The site considered here, on a ferroxidase from Alphaproteobacteria, posed the problem of binding a surface crowded with carboxylates. Its helix, strands and loops offered little hydrophobic area, and acidic side chains are costly to separate from water unless other interactions take its place. The binder was a 124-residue nanobody (VHH). All structures and outcomes below were computed with a structural model and, though plausible, were not verified by measurement.

Target sequence: MSLDESQFHEIADTFLDELFDHLDEQIGDRADVDMEDGILNVELDAGGTYIINKHAPNKQIWLASPKSGASHYEYKDERWIGTRDGADLQNRLAEELNVTLS

Starting nanobody sequence: QVKLEESGGGSVQTGGSLRLTCAASGRTLSNSAMGWFRQAPGKEREFVSGIGWSGRSTGYADSVKGRFTISRDNAKNTVDLQMNSLKPEDTAIYYCAATARMRSRLREEYFDYWGQGTQVTVSS

Structure prediction before any mutation:
Amino acid sequence: MSLDESQFHEIADTFLDELFDHLDEQIGDRADVDMEDGILNVELDAGGTYIINKHAPNKQIWLASPKSGASHYEYKDERWIGTRDGADLQNRLAEELNVTLS
Amino acid sequence: QVKLEESGGGSVQTGGSLRLTCAASGRTLSNSAMGWFRQAPGKEREFVSGIGWSGRSTGYADSVKGRFTISRDNAKNTVDLQMNSLKPEDTAIYYCAATARMRSRLREEYFDYWGQGTQVTVSS
């Protein structure tokens, strides 16, 4: 099912809100996490900054990772899937940040 | 415009309890971190307690751990501070504060909105 803009924002905002809560709980002692207007920032105490944000025109979530670079994700089958490599966004973040998601 | 209003302050004897409530108006603060700070006469304002947007993440200054409990009700747009086993050292003006953005760390400089404060006085 293709998303309209309202559905995209609802799904993406829910994902980002839950992601913030998981990161706050699990890495708050080693990162400064903040979010405003659909842009989630993770500033690691050890160095490096993740940016995870909505890209409404393409109905995607975009990742800028200090480890893996830039990547774009579309919503498919209740998951955020990389448009280039088919990778699951949650799995990538879980591995790179050493956290448990979902 | 966000306005924060504290209530529930007053005078109490050592060992007593007070409950402070902070009500937000103007905008819902459901995705803000909220907290309490206090300032005693002649001292710098200090962090007392904070609570994340979902209510699951809480923090307390060492001096109040075990005695104070923070909670929030996003439907009412309020945050409460239950203060038990009060000591004269808890005497201060208590300020409610909120962040404009979701924050995992509750540093004083991250708080964008501040109430006018409510006096808490704990007598011997």

Residues are numbered sequentially along each chain, without an antibody numbering scheme. Each mutation was made in the nanobody, and each candidate was compared with the best design so far, initially the starting sequence.

## Candidate 1: M102R

Met102, in CDR3, rested against target Phe20 and Met35 and shared a main-chain hydrogen bond with the latter. With arginine in its place, predicted binding was essentially unchanged, and the mutation was not kept. Arg102 preserved these contacts and added a salt bridge to target Asp17. Its long aliphatic stem could apparently stand in for methionine, but the added ion pair brought no evident benefit here.

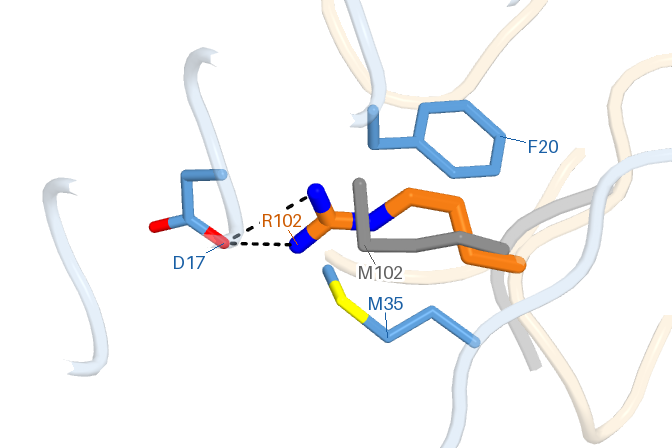
M102R beside target Asp17, Phe20 and Met35, with the old side chain in gray, the new one in orange and target residues in blue. Each close-up shows one of several predicted models, with close polar atoms joined by dashes; some don't hold up in repeat predictions, and the text doesn't count them.

## Candidate 2: R105F

Arg105 of CDR3 hydrogen-bonded to the backbone of target Gly28 and Ala31, lay against Ala31 and Asp32, and formed a salt bridge with Asp45. Phenylalanine was strongly disfavored by the calculation. The model could no longer place the nanobody reliably, probably because a neutral ring can neither donate hydrogen bonds to backbone carbonyls nor balance a carboxylate.

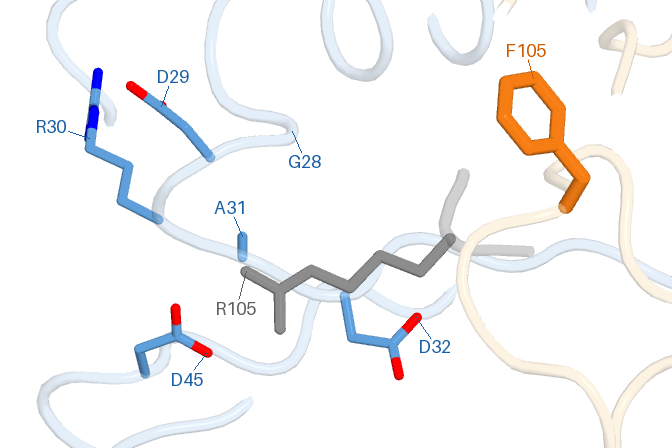
R105F laid onto the earlier design's pose, with target Gly28 through Asp32 and Asp45.

## Candidate 3: Y110H

Tyr110, also in CDR3, leaned on target Asp32 and hydrogen-bonded to it. Its replacement by histidine was predicted to impair binding. His110 made no lasting contact, perhaps being too short to reach. Binder Arg105 instead paired with Asp32 and Ser104 gained a hydrogen bond to the target Ala31 backbone, while Met102 lost its packing against target Met35.

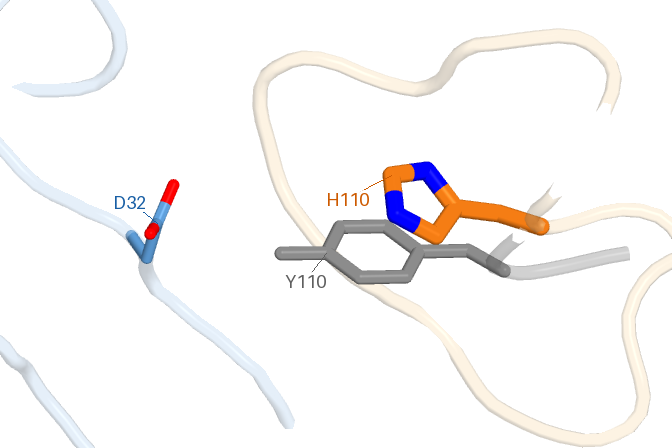
Y110H with target Asp32.

## Candidate 4: S104W

Ser104 of CDR3 sat against target Asp24 and Val33, bonding to the Val33 backbone through both its main chain and its hydroxyl. Predicted binding was greatly reduced by tryptophan, and no dependable binding arrangement emerged. The indole was probably too bulky for a position so close to the target's helix and strand.

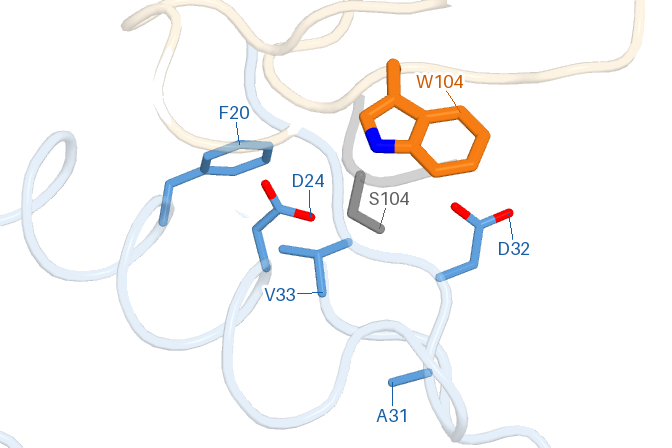
W104 of the S104W variant laid onto the earlier design's pose, with target Phe20, Asp24, Ala31, Asp32 and Val33.

## Candidate 5: R56P

Arg56, in CDR2, only grazed target Asp21. The proline candidate was disfavored by the calculation. Pro56 made a similarly marginal contact, with target Asp24, so the contacts explained little. Loss of a positive charge near the acidic helix, or a constraint on the loop backbone, may have been responsible.

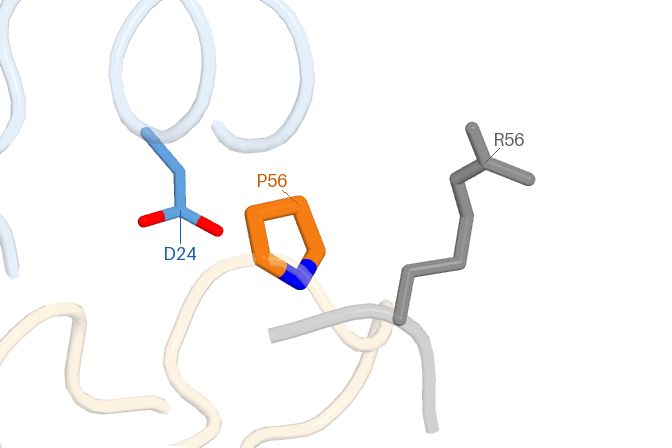
R56P near target Asp24, with the old binder laid onto the new pose.

## Candidate 6: R101E

At the near end of the CDR3 contact stretch, Arg101 formed salt bridges with target Asp34 and Glu36 and lay along Glu36. Glutamate was predicted to impair binding severely, leaving the nanobody's position uncertain. Reversing the charge presumably turned attraction to these carboxylates into repulsion.

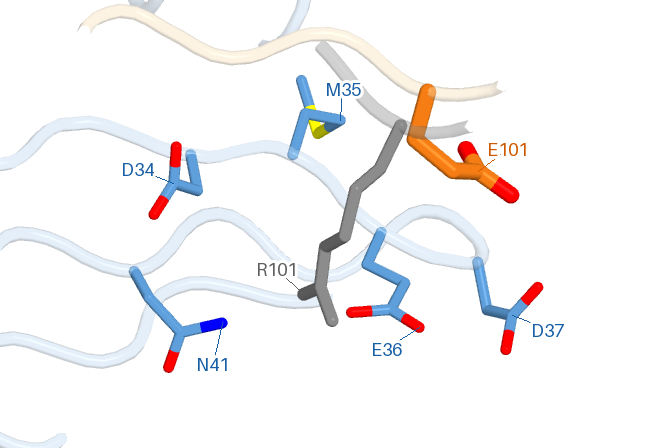
R101E with target Asp34, Met35, Glu36, Asp37 and Asn41.

## Candidate 7: S54N

Ser54 of CDR2 made only glancing contact with target Asp21. With asparagine here, predicted binding was improved, and this candidate became the best design so far. Asn54 hydrogen-bonded to Asp21. Its amide, which extends farther than a serine hydroxyl, probably brought a donor within comfortable reach of the carboxylate.

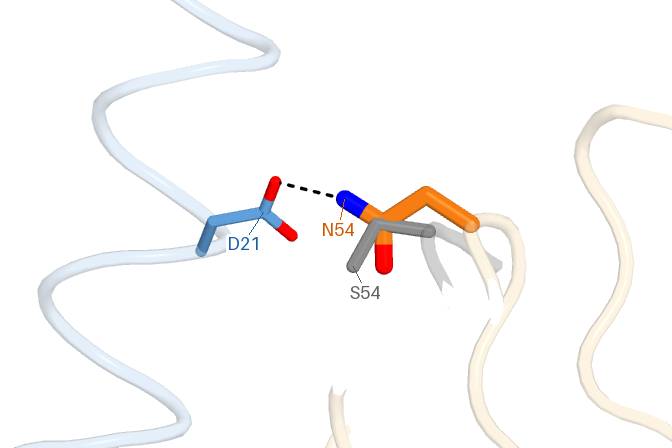
S54N with target Asp21.

## Candidate 8: R101N

In the design now carrying S54N, Arg101 still paired with target Asp34 and Glu36. The calculation strongly disfavored asparagine and returned no trustworthy complex. Since a neutral side chain fared badly, as glutamate had, avoiding repulsion was apparently insufficient. The position seemed to need arginine's positive charge, its reach, or both.

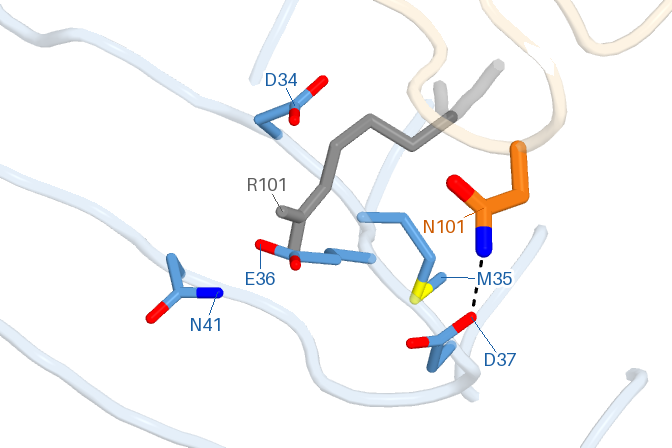
R101N with target Asp34, Met35, Glu36, Asp37 and Asn41.

## Candidate 9: Y110F

This mutation removed only the hydroxyl from Tyr110, which packed against and hydrogen-bonded to target Asp32. Predicted binding was sharply reduced, and the model did not settle on a docking arrangement. Because the ring was retained, the result pointed to the hydroxyl as the important feature, plausibly as a donor to the carboxylate.

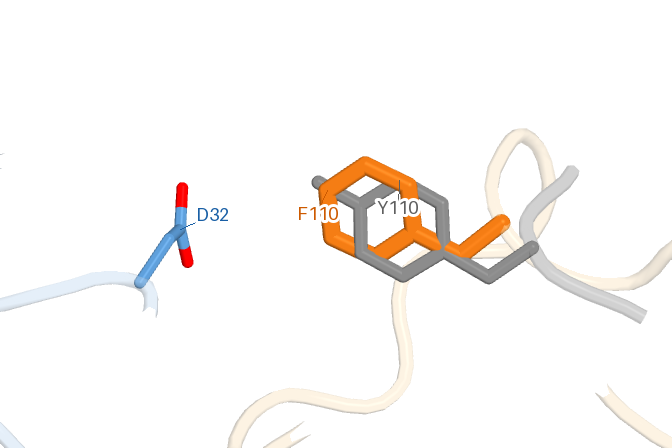
Y110F with target Asp32.

## Candidate 10: R56D

With Asn54 present, binder Arg56 had come to form a salt bridge with target Asp21. Aspartate at position 56 was heavily disfavored by the calculation, and no reliable interface was obtained. It likely both removed the ion pair and set a negative charge against the acidic helix. As with proline, giving up the arginine was costly.

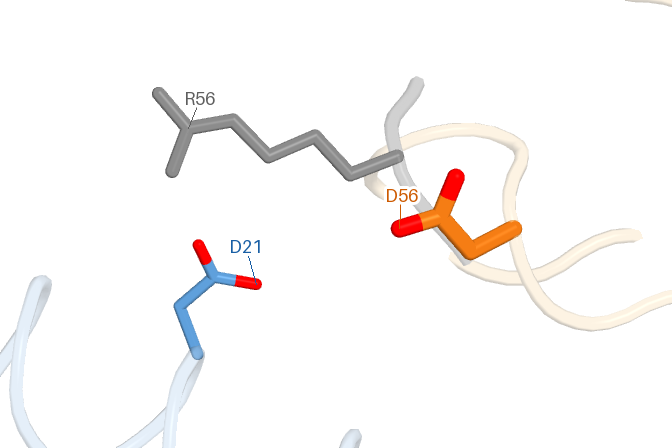
R56D with target Asp21.

## Candidate 11: N54V

Here valine replaced Asn54, the hydrogen-bond partner of target Asp21. The mutation was predicted to impair binding greatly. Val54 had no persistent contact with the target, and its neighbors also lost ground: Trp53 no longer packed against target Asp17, and Ser57 lost a hydrogen bond to target Asp24. A branched, nonpolar side chain probably suited this part of CDR2 less well than polar serine or asparagine.

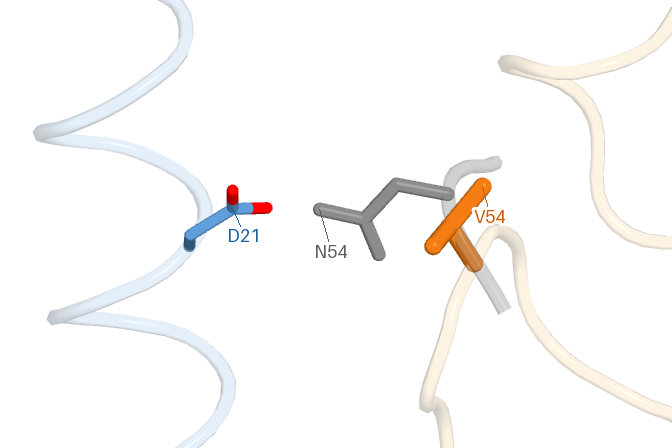
N54V with target Asp21.

## Candidate 12: M102R

Arginine was again substituted for Met102, this time alongside S54N. The methionine still touched target Phe20 and Met35 and bonded to the Met35 main chain. Predicted binding was greatly improved, making S54N+M102R the best design so far.

Arg102 kept those contacts and formed a salt bridge with target Asp17. Elsewhere, binder Arg103 gained a salt bridge to target Asp34, and Ser57 lost its hydrogen bond to target Asp24. Position 102 made the same contacts as in candidate 1, so these did not explain the different outcome. Asn54 may have steadied the nanobody against the helix enough for the ion pair to matter. In either case, the predicted value of the mutation depended on its background.

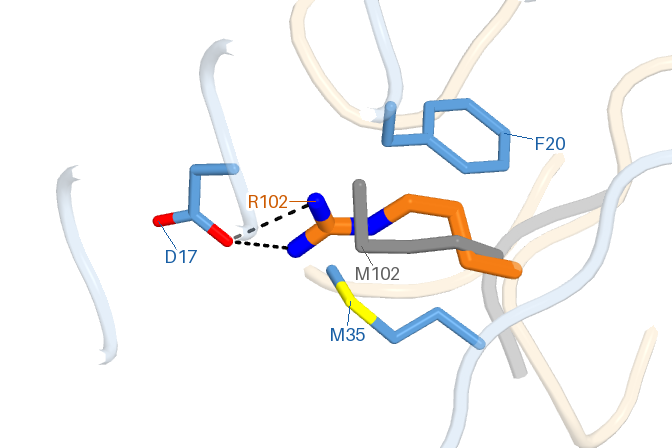
M102R with target Asp17, Phe20 and Met35.

## Candidate 13: R102E

Arg102, with its salt bridge to target Asp17 and its contacts with Phe20 and Met35, was exchanged for glutamate. A large reduction in predicted binding followed. Glu102 retained the packing and the main-chain hydrogen bond but placed a like charge near Asp17. Binder Trp53 also lost a hydrogen bond to target Asp21, while Arg56 gained a salt bridge to target Glu25. Since methionine, arginine and glutamate all packed similarly, charge was the likeliest cause.

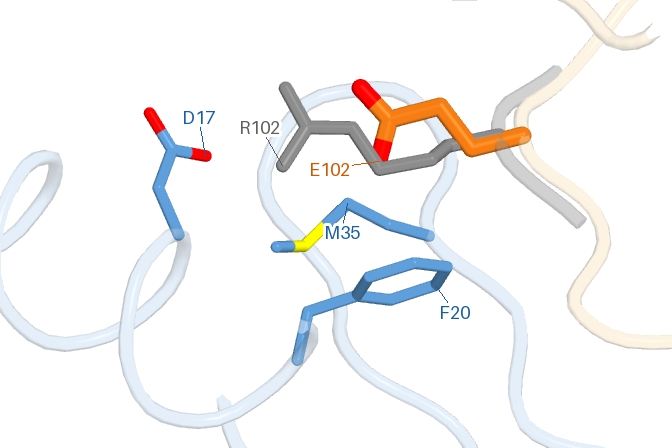
R102E with target Asp17, Phe20 and Met35.

## Candidate 14: R105N

Arg105 still engaged the backbone of target Gly28 and Ala31, lay against Ala31 and Asp32, and paired with Asp45. Asparagine was strongly disfavored by the calculation, and the complex became poorly defined. Although an amide can donate hydrogen bonds, it was probably too short to span these partners, and it offered Asp45 no countercharge.

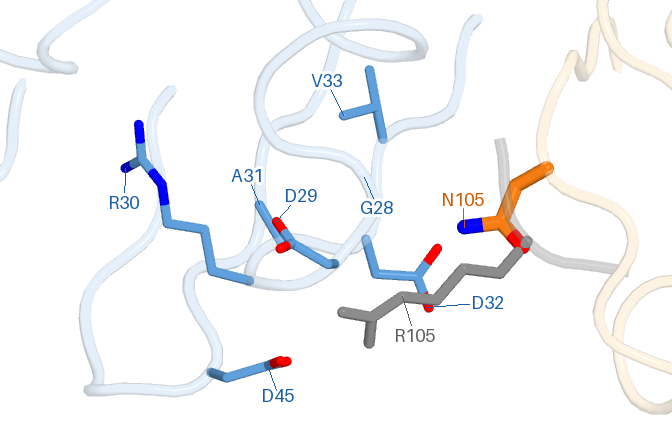
R105N laid onto the earlier design's pose, with target Gly28 through Val33 and Asp45.

## Candidate 15: W53K

Trp53 of CDR2 covered target Asp17, Phe20 and Asp21 on the helix and hydrogen-bonded to Asp21. Lysine was predicted to impair binding severely, and no credible placement was found. Even among aspartates, a flexible cation apparently could not replace the broad, flat indole.

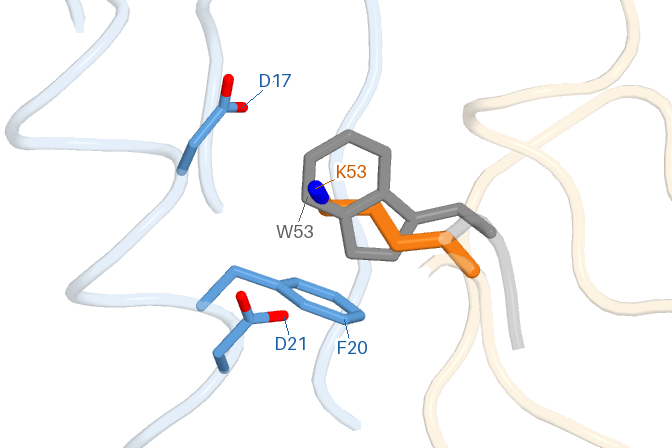
W53K with target Asp17, Phe20 and Asp21.

## Candidate 16: R105W

Tryptophan was next placed at position 105, where arginine linked the target's Gly28 to Asp32 segment with Asp45. Predicted binding was much reduced. Trp105 held no stable contact, and the nanobody shifted. Binder Arg101 lost its salt bridge to target Glu36, Arg103 its salt bridge to Asp34, and Ser104 its main-chain bond to Val33. Together with the phenylalanine and asparagine results, this suggested that Arg105 anchored the surrounding stretch of CDR3.

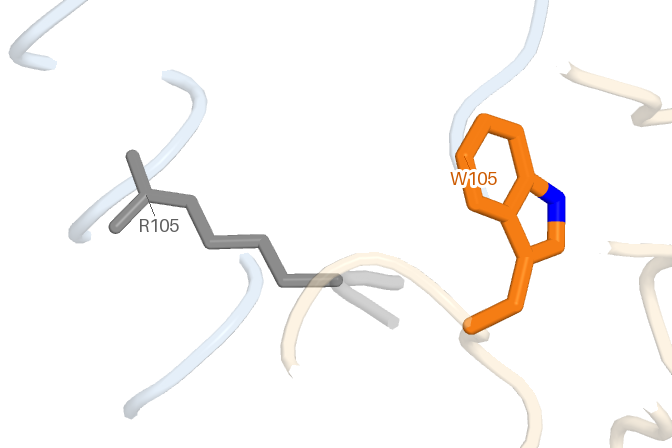
R105W with the old binder laid onto the new pose, where no target residue is close enough to be drawn.

## Candidate 17: W53L

Leucine was substituted for Trp53, which lay across target Asp17, Phe20 and Asp21 and donated a hydrogen bond to the last. The calculation strongly disfavored this candidate and left its binding geometry unresolved. Hydrophobicity thus seemed no more sufficient than positive charge had been. The position probably drew on the indole's area, its ring NH, or both.

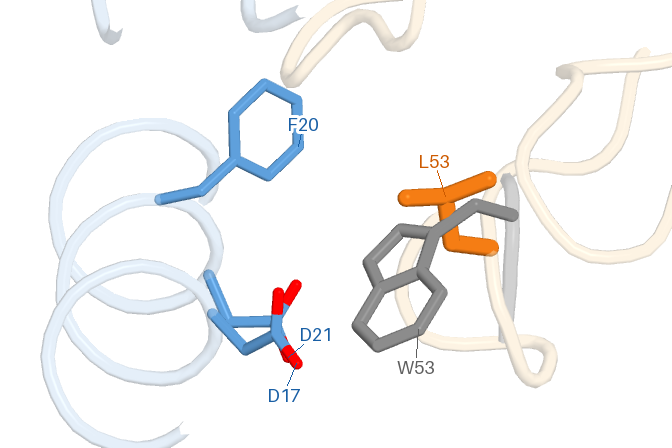
W53L laid onto the earlier design's pose, with target Asp17, Phe20 and Asp21.

## Candidate 18: S104G

Glycine removed the side chain of Ser104, which touched target Asp24 and Val33 and supplemented a main-chain bond to Val33 with one from its hydroxyl. Predicted binding was about the same, and serine was retained. Gly104 kept only the main-chain bond, while binder Arg105 gained a hydrogen bond to the target Asp29 backbone and a salt bridge to Asp32. These gains may have offset the loss. Given the tryptophan result, small size appeared to matter more than the hydroxyl.

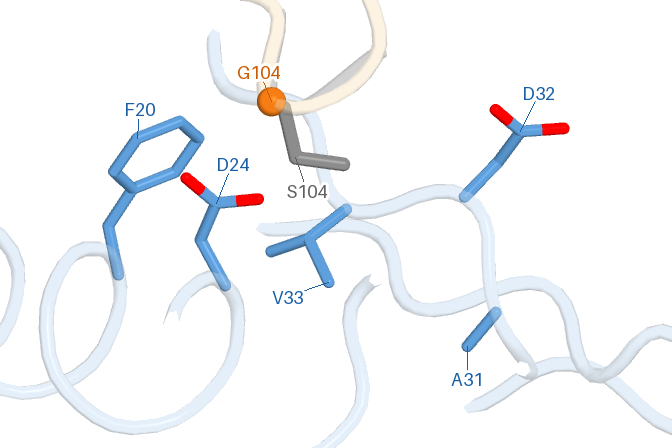
S104G with target Phe20, Asp24, Ala31, Asp32 and Val33.

## Candidate 19: Y110H

Histidine was tried again in place of Tyr110, still packed against and bonded to target Asp32, now in the S54N+M102R background. It was predicted to impair binding greatly, and this time the model gave no reliable complex. Neither histidine nor phenylalanine had substituted for tyrosine, consistent with a need for a donor at the far end of a long ring system.

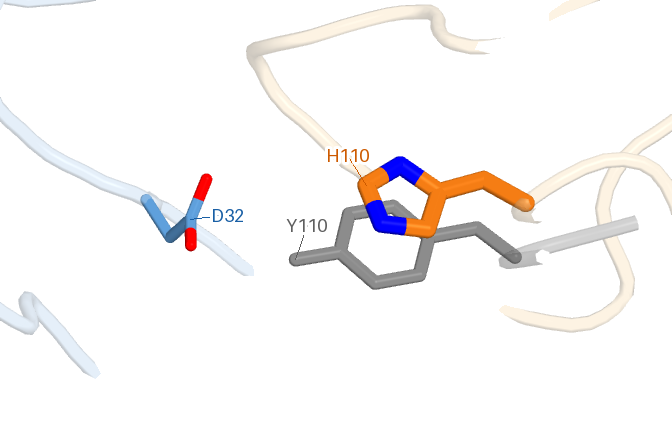
Y110H with target Asp32.

## The resulting design and the needs of the site

The best design overall was candidate 12, carrying S54N+M102R. Its predicted binding was greatly improved over the starting nanobody, and its interface was modelled with confidence.

Final nanobody sequence: QVKLEESGGGSVQTGGSLRLTCAASGRTLSNSAMGWFRQAPGKEREFVSGIGWNGRSTGYADSVKGRFTISRDNAKNTVDLQMNSLKPEDTAIYYCAATARRRSRLREEYFDYWGQGTQVTVSS

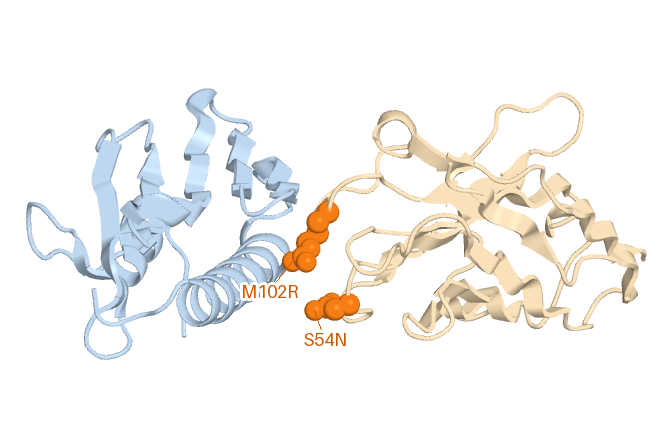
The whole final complex, with the target in pale blue, the nanobody in pale orange and the side chains changed by S54N+M102R as orange spheres.

The predictions favored an arginine-rich CDR3, held to the target strand by main-chain bonds from binder positions 102 and 104 to target Met35 and Val33. They favored arginine at 101 for target Asp34 and Glu36, and at 105 for Asp45 and the backbone of Gly28 and Ala31. Arginine at 102, packed against target Phe20 and Met35 while reaching Asp17, was preferred once Asn54 was present. Binder Arg103 paired with target Asp34 but was never varied. Position 104 suited a small residue, serine or glycine, and position 110 a tyrosine directed at target Asp32.

In CDR2, the calculations favored tryptophan at 53 over the helix around target Phe20, asparagine at 54 as a donor to Asp21, and arginine at 56 nearby. They disfavored acidic residues at 56, 101 and 102, proline at 56, valine at 54, bulk at 104, and every replacement tried for Trp53, Arg101, Arg105 and Tyr110. Positive charge was predicted to help where it could reach a carboxylate while preserving packing, but not at the expense of the aromatic contact on the helix.